# Reshaping a nanobody against a YdhG-like protein

The target is a YdhG-like domain-containing protein from Actinomycetes: MHMTVIDDYLAGYDGEHRRLMDQLRALIEQLAPQAEQAMAWGMPTYKVNGNLVHFAAGKRHVGFYPGADGVALVAERADAMGLKRSKGAIQFPLDRPLPVELVTEVVRFRLEQQLAKRR

The starting binder is a nanobody: EVQLLESGGGEVQPGGSLRLSCAASGFTVSSYIMHWYRQAPGKQREWVSTILDRGRTGYASSVKGRFTISRDNAKNTLYLQMSSLRAEDTAVYYCAKLGYDSRTGKLQMYWGQGTLVTVKP

This is the structural model for those sequences.
Amino acid sequence: MHMTVIDDYLAGYDGEHRRLMDQLRALIEQLAPQAEQAMAWGMPTYKVNGNLVHFAAGKRHVGFYPGADGVALVAERADAMGLKRSKGAIQFPLDRPLPVELVTEVVRFRLEQQLAKRR
Amino acid sequence: EVQLLESGGGEVQPGGSLRLSCAASGFTVSSYIMHWYRQAPGKQREWVSTILDRGRTGYASSVKGRFTISRDNAKNTLYLQMSSLRAEDTAVYYCAKLGYDSRTGKLQMYWGQGTLVTVKP
Repeated sequence: MHMTVIDDYLAGYDGEHRRLMDQLRALIEQLAPQAEQAMAWGMPTYKVNGNLVHFAAGKRHVGFYPGADGVALVAERADAMGLKRSKGAIQFPLDRPLPVELVTEVVRFRLEQQLAKRR
Repeated sequence: EVQLLESGGGEVQPGGSLRLSCAASGFTVSSYIMHWYRQAPGKQREWVSTILDRGRTGYASSVKGRFTISRDNAKNTLYLQMSSLRAEDTAVYYCAKLGYDSRTGKLQMYWGQGTLVTVKP
């Protein structure tokens, strides 16, 4: 089996961190199969004409980093769902299911932003 | 053939309002994620607003509360209602969608030609 840099990162996690990050990875790769995988800032990173999204384990959450516009797109929904957020990040608590619809909308939006860039 | 034709731009005083339209042909607006972008002189194109294919909307923080994206599916037209306009909103506004380019075999963004909005100082 040939391991990617993201496989190497995930090998260090089990339990609910691993469960959520596996779900995030599967969803991102389904939505953006053309994305290059890399590590940036110590985080699993997907790239399409630059950074698309990152994710990483936090202490009691998984951090999702779609950039400021990605957070802005869903900010009110994230707040209504009780998800902590900052300008460029949304936190997914370990004790809740991944919000698949929200992640899907953000990744699709960010992909279109990256495809809007000229090469 | 995909075509996007923006209209409704013009000159306006600070605090004023304008409604931009984007008439679409060659596809059904409600089947796609649709966007407004803008580009001020000497700056990079920046995201303004998006309506998702299921109808949810989102806005850049600089325009939230002042701009409203909408669509009229019967007219196959996207709109941007702008209010409380400021000098920094001066830009050429573009509507856009992702599409398949059969010449290259790749997905790409399709852009209209743009409509100029000028907010006087």

The site is mostly helical, with the target's hydrophobic Leu73, Phe109, Leu115 and Ala116 lying among its charged Arg77, Glu101, Glu105, Arg108 and Glu112. The nanobody meets it with its three binding loops (CDRs) and framework residues such as Trp47. Numbering is sequential along each chain, without an antibody scheme.

All structures and outcomes here are computed predictions, not measurements. Each variant is built on the current lead, the best design so far, and compared with it.

## Ile33→Trp + Ser102→Thr

In CDR1, Ile33 rests against target Arg108 and Glu112; in CDR3, Ser102 has no lasting contact. With both swaps, would predicted binding get stronger?

Yes, and this variant becomes the current lead. Trp33 spans target Glu105, Arg108 and Phe109, although some neighboring contacts go, including binder Asp53's salt bridge to Arg108. Thr102 stays free, so the broad aromatic ring is the likelier cause, though neither swap is tested alone.

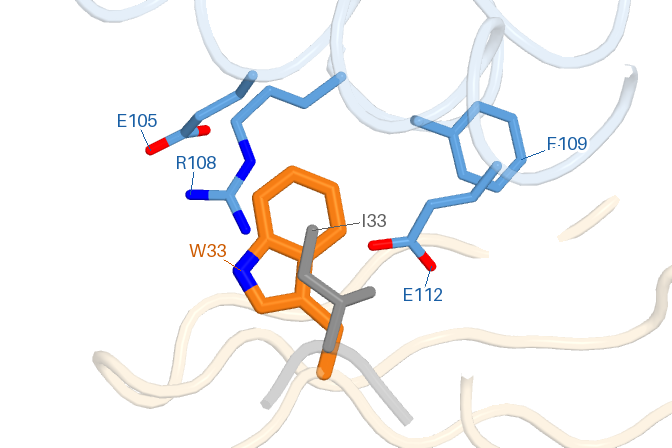
Ile33→Trp beside target Glu105, Arg108, Phe109 and Glu112, with the old side chain gray, the new one orange and the target blue. Only one of the repeated predictions is pictured each time, with dashes for its possible hydrogen bonds; the description keeps to bonds found in a majority of the models.

## Tyr59→Met

Tyr59 in CDR2 only grazes target Ala72. Assuming methionine replaces it, is binding predicted to drop?

No, it is predicted to stay about level, and the current lead stands. Met59 grazes the same residue, suggesting that this position contributes little.

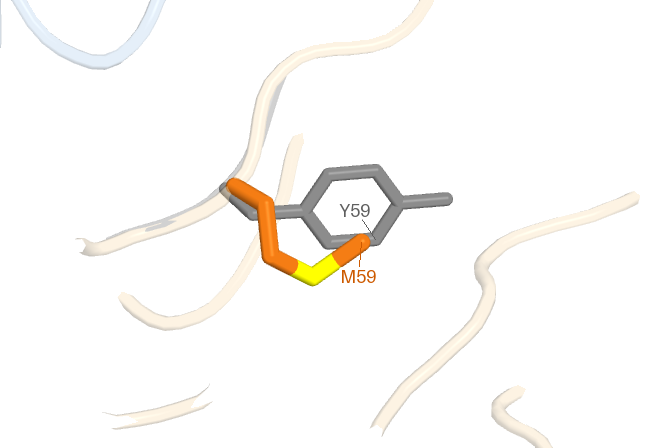
Tyr59→Met, with no target residue near enough to draw.

## His35→Arg + Thr50→Tyr

His35 in CDR1 hydrogen-bonds to target Glu112, and Thr50 in CDR2 lies against target Leu73. What is the predicted effect of these swaps on binding?

Strongly negative, and neither is kept. No reliable bound arrangement emerges. Both replacements are larger, so crowding is plausible, but either could be responsible.

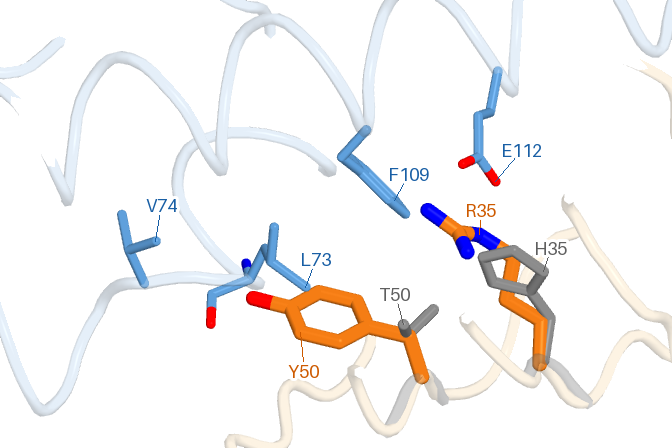
His35→Arg + Thr50→Tyr laid onto the earlier pose, near target Leu73, Val74, Phe109 and Glu112.

## Met109→Leu

Met109 in CDR3 sits against target Ala116. Does the leucine variant gain or lose predicted affinity?

It loses predicted affinity, so methionine stays. Leu109 still meets Ala116, and the contacts do not explain the loss.

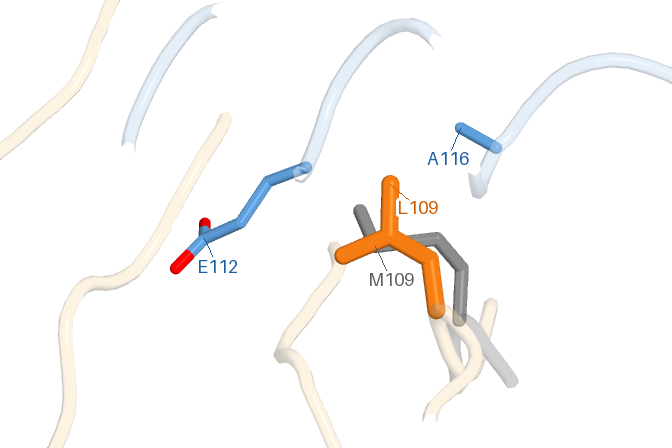
Met109→Leu near target Glu112 and Ala116.

## Arg54→Asn + Leu98→Tyr

Arg54 in CDR2 forms a salt bridge with target Glu101, while Leu98 in CDR3 leans on target Glu112. Do these swaps make the modelled association less stable?

Yes, much less, and both are dropped. The binder cannot be placed with confidence. Losing a charge pair, forcing in a bulky ring, or both might account for this.

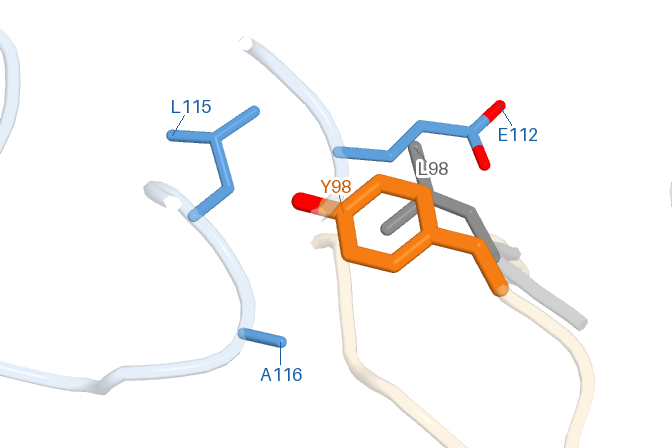
Leu98→Tyr near target Glu112, Leu115 and Ala116.

## Arg54→Met + Met109→Tyr

Binder Arg54 pairs with target Glu101, and binder Met109 touches target Ala116. With methionine and tyrosine in their places, would predicted binding get stronger?

No, it is expected to weaken sharply, and the current lead stands. Again a variant lacking Arg54 has no dependable pose. The charge may matter, but each removal comes with a new tyrosine that could itself fit poorly.

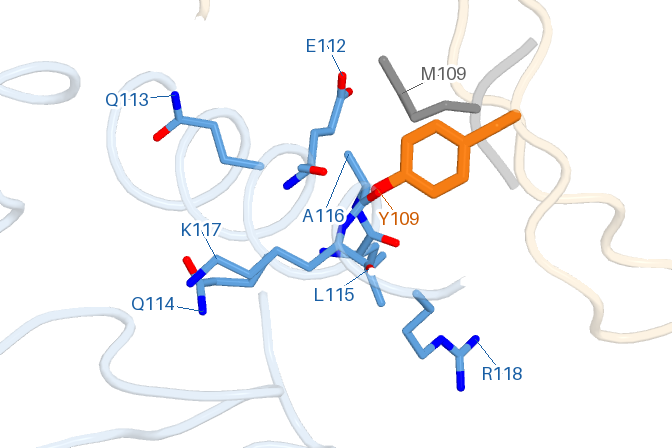
Met109→Tyr laid onto the earlier pose, beside target residues Glu112 through Arg118.

## Leu107→Gln

Leu107 in CDR3 just brushes target Leu115. Assuming glutamine replaces it, is binding predicted to drop?

No, it is predicted to rise, and the current lead takes on Gln107. The new side chain settles against Leu115, probably through its longer reach: even a polar residue can offer methylene groups to a hydrophobic neighbor.

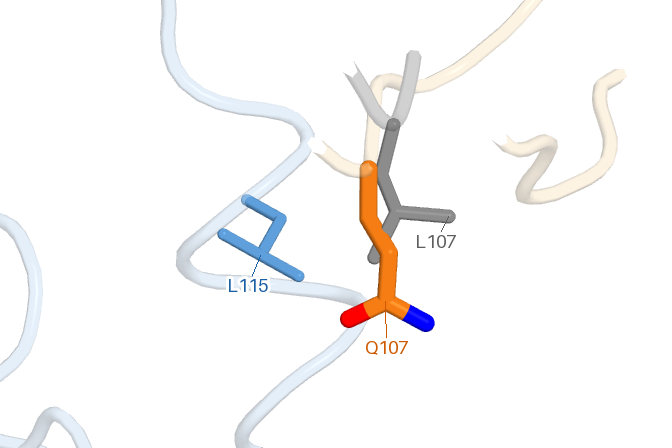
Leu107→Gln beside target Leu115.

## Arg56→Thr

Arg56 in CDR2 forms salt bridges with target Glu101 and Glu105 while lying against the similarly charged target Arg77. What is threonine's predicted effect on binding?

Negative, so arginine stays. Thr56 makes no lasting contact, and binder Arg54 now pairs with Glu105 and approaches Arg77. Arg56's salt bridges and packing apparently outweigh the repulsion it faces.

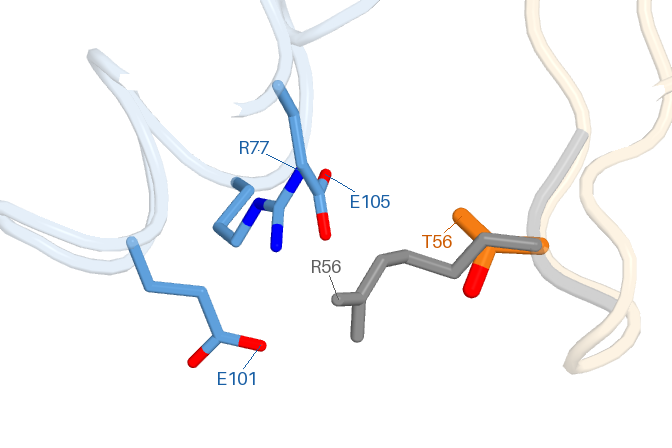
Arg56→Thr near target Arg77, Glu101 and Glu105.

## Leu52→Phe + Gly105→Gln

Leu52 in CDR2 touches target Glu105; the binder's own Gly105, in CDR3, has no regular partner. Does this variant gain or lose predicted affinity?

Neither, and the current lead stands. Phe52 adds contact with target Leu73, while binder Gln105 stays free. Binder Arg56 and Trp111 lose target Glu101 and Ala116 respectively, perhaps cancelling the gain.

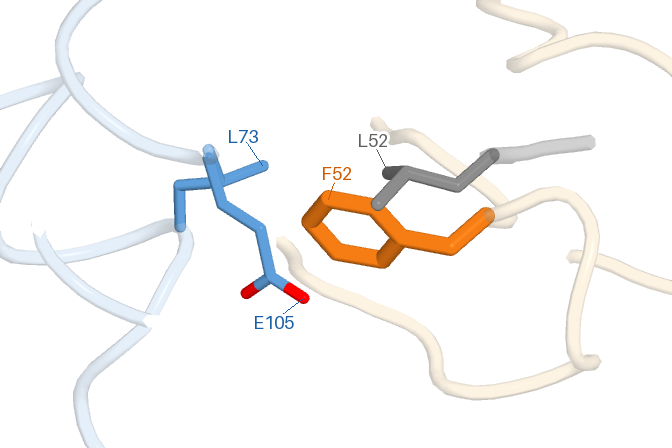
Leu52→Phe beside target Leu73 and Glu105.

## Leu52→Phe + Arg56→Thr

Binder Leu52 and Arg56 both meet target Glu105, and Arg56 also reaches target Glu101 and Arg77. Do these swaps make the modelled association less stable?

Yes, and the pair is set aside. Phe52 again reaches target Leu73, but Thr56 only skims Arg77, and binder Met109 and Trp111 leave target Ala116. The missing salt bridges probably matter, as with Arg56→Thr alone.

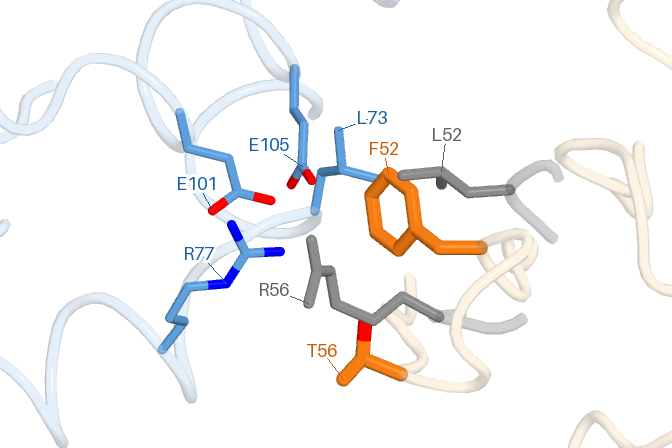
Leu52→Phe + Arg56→Thr near target Leu73, Arg77, Glu101 and Glu105.

## Leu52→Phe + Gln107→Leu

Binder Leu52 rests on target Glu105, and binder Gln107 on target Leu115. With both swaps, would predicted binding get stronger?

No, it is expected to weaken greatly, so neither is kept. Phe52 adds target Leu73, but Leu107 loses Leu115 and binder Trp111 leaves target Ala116. This fits glutamine's earlier benefit, though the reversal may not explain the whole fall.

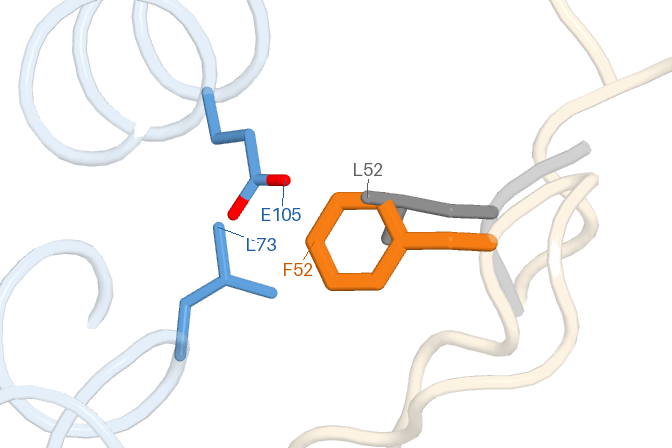
Leu52→Phe in this variant, beside target Leu73 and Glu105.

## Gly58→Leu

Gly58 in CDR2 makes glancing contact with target Leu73. Assuming leucine replaces it, is binding predicted to drop?

Yes, steeply, and glycine stays. No convincing pose is found. Glycine may leave room for the target helix, or allow a backbone shape that other residues resist.

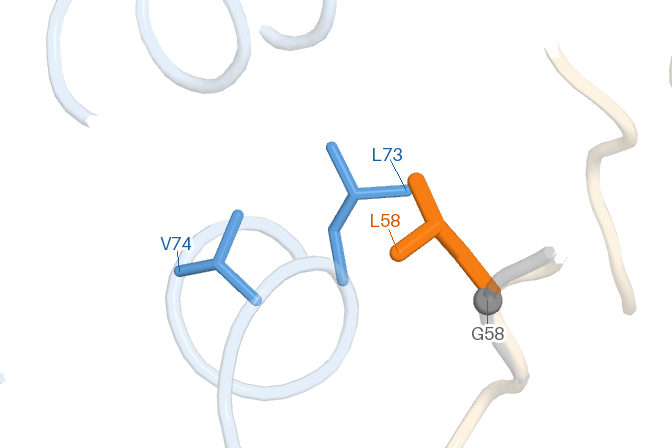
Gly58→Leu laid onto the earlier pose, beside target Leu73 and Val74.

## Asp101→Asn

The binder's Asp101, in CDR3, has no persistent target contact. What is asparagine's predicted effect on binding?

Neutral, so the current lead stands. Asn101 also stays free, and although binder Lys64 gains contact with target Glu76, the removed charge seems unimportant.

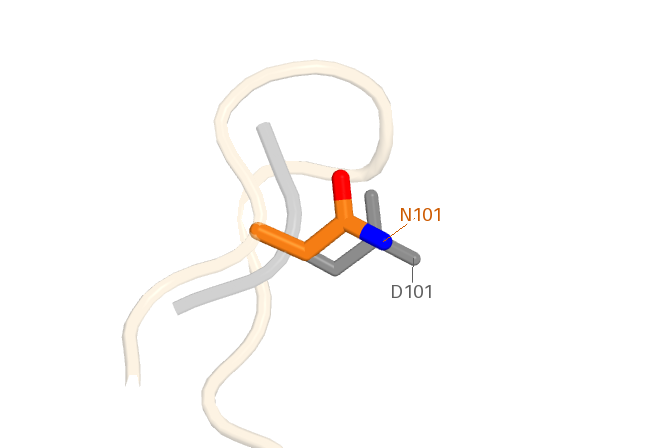
Asp101→Asn, with no target residue near enough to draw.

## Leu52→His + Gly58→Ala

Binder Leu52 lies against target Glu105, while binder Gly58 skims target Leu73. Does this variant gain or lose predicted affinity?

It loses a great deal in the prediction and is discarded. Its placement is too uncertain to assign contacts. Even a methyl group may be unwelcome at position 58, although the more polar histidine could also contribute.

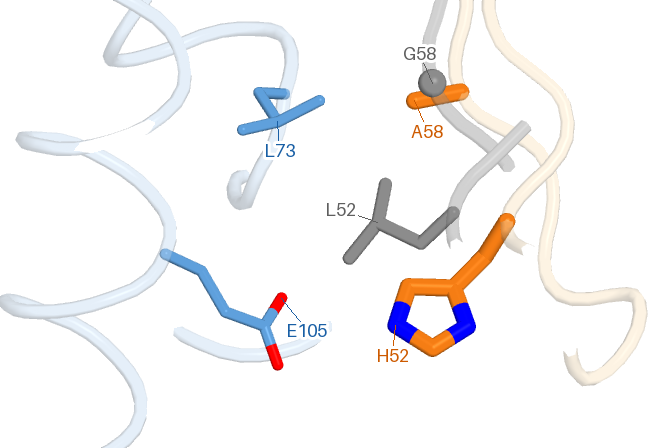
Leu52→His + Gly58→Ala near target Leu73 and Glu105.

## Gly58→Ala + Leu98→Arg

Binder Gly58 brushes target Leu73, and binder Leu98 rests on target Glu112. Do these swaps make the modelled association less stable?

Yes, far less, and both are dropped. Ala58 presses on Leu73. Arg98 forms a salt bridge with Glu112 but also lies against the positive target Arg108, while binder Leu52 and Arg56 lose target Glu105 and Glu101 respectively. Repulsion or a displaced CDR2 could outweigh the new charge pair.

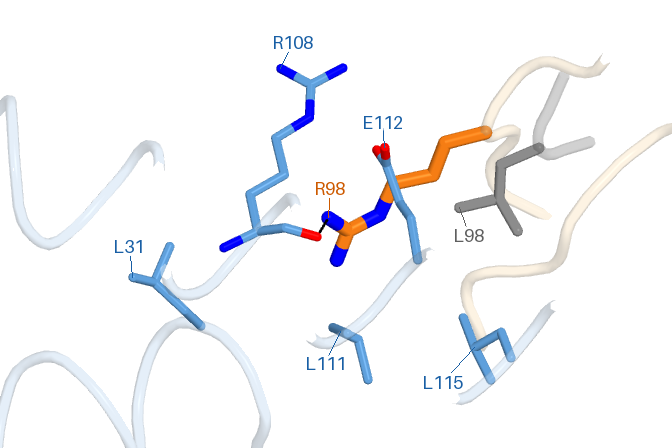
Leu98→Arg among target Leu31, Arg108, Leu111, Glu112 and Leu115.

## Met109→Leu

Binder Met109 still touches target Ala116, in a current lead that now includes Gln107. With leucine at 109, would predicted binding get stronger?

Yes, and this variant becomes the current lead. Leu109 keeps Ala116 as binder Trp111 loses it, and binder His35, Trp47 and Lys64 gain target Phe109, Ala72 and Glu76 respectively. Only Gln107 distinguishes this from the earlier, unfavorable attempt, suggesting that these nearby positions jointly affect how the binder sits.

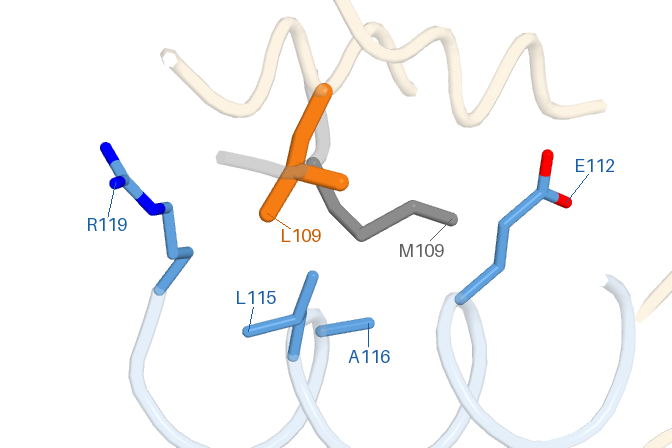
Met109→Leu near target Glu112, Leu115, Ala116 and Arg119.

## Leu52→Phe + Gly99→His

Binder Leu52 touches target Glu105, while Gly99 in CDR3 has no lasting contact. Assuming both swaps are made, is binding predicted to drop?

No, it is predicted to rise, and both are kept. Phe52 adds target Leu73, and His99 grazes target Arg108 and Glu112. Binder Tyr37 and Tyr100 gain hydrogen bonds to target Gln113 and Gln34 respectively, while binder Arg56 loses its packing against target Arg77 and its bridge to target Glu101. Since earlier Phe52 variants bring no gain, His99 may help by reshaping CDR3, but it is never tested alone.

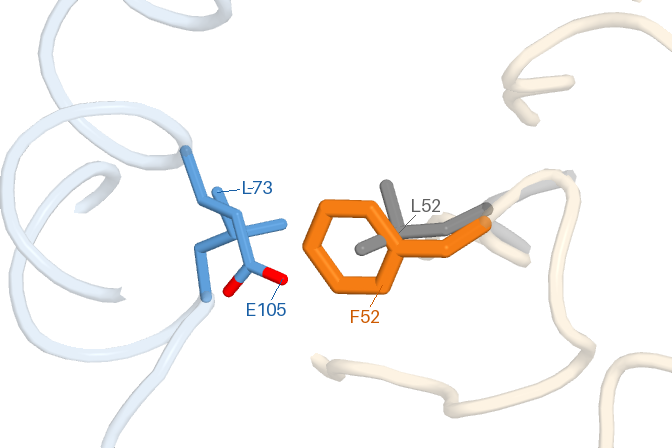
Leu52→Phe with target Leu73 and Glu105.

## The resulting design

This last variant is the best overall, predicted to bind far better than the start. It carries Ile33→Trp + Leu52→Phe + Gly99→His + Ser102→Thr + Leu107→Gln + Met109→Leu.

Its sequence is: EVQLLESGGGEVQPGGSLRLSCAASGFTVSSYWMHWYRQAPGKQREWVSTIFDRGRTGYASSVKGRFTISRDNAKNTLYLQMSSLRAEDTAVYYCAKLHYDTRTGKQQLYWGQGTLVTVKP

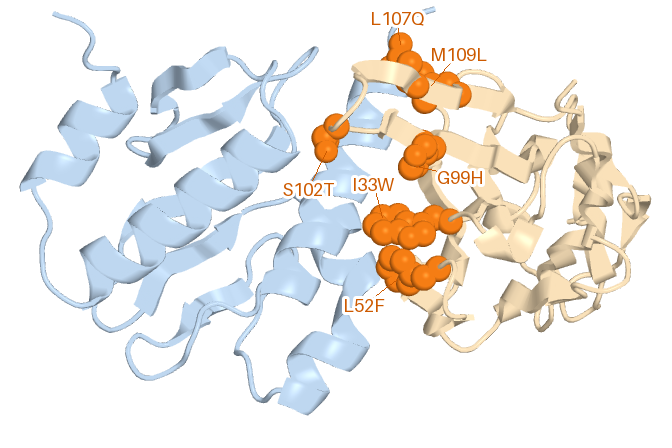
The final complex, with the target pale blue, the binder pale orange and side chains that differ from the start as orange spheres.

## What this target wants from a binder

The predictions favor aromatic cover for target Leu73, Glu105 and Phe109, supplied by binder Trp33, Trp47 and Phe52, with the smaller His35 and Thr50 alongside. They favor a long, positive side chain at binder position 56 to pair with target Glu105, and glycine at 58.

Toward target Leu115 and Ala116, the preferred model uses binder Leu98, Tyr100 and Leu109 for hydrophobic packing, with Tyr37 and Tyr100 hydrogen-bonding to target glutamines. Leucine at 109 is favored only once Gln107 is present, even though that glutamine is not among the final contacts.

The predictions argue against shortening binder Arg56 or enlarging Gly58. Paired swaps also suggest, less certainly, avoiding the loss of Arg54 and extra bulk at binder positions 35, 50, 98 and 109.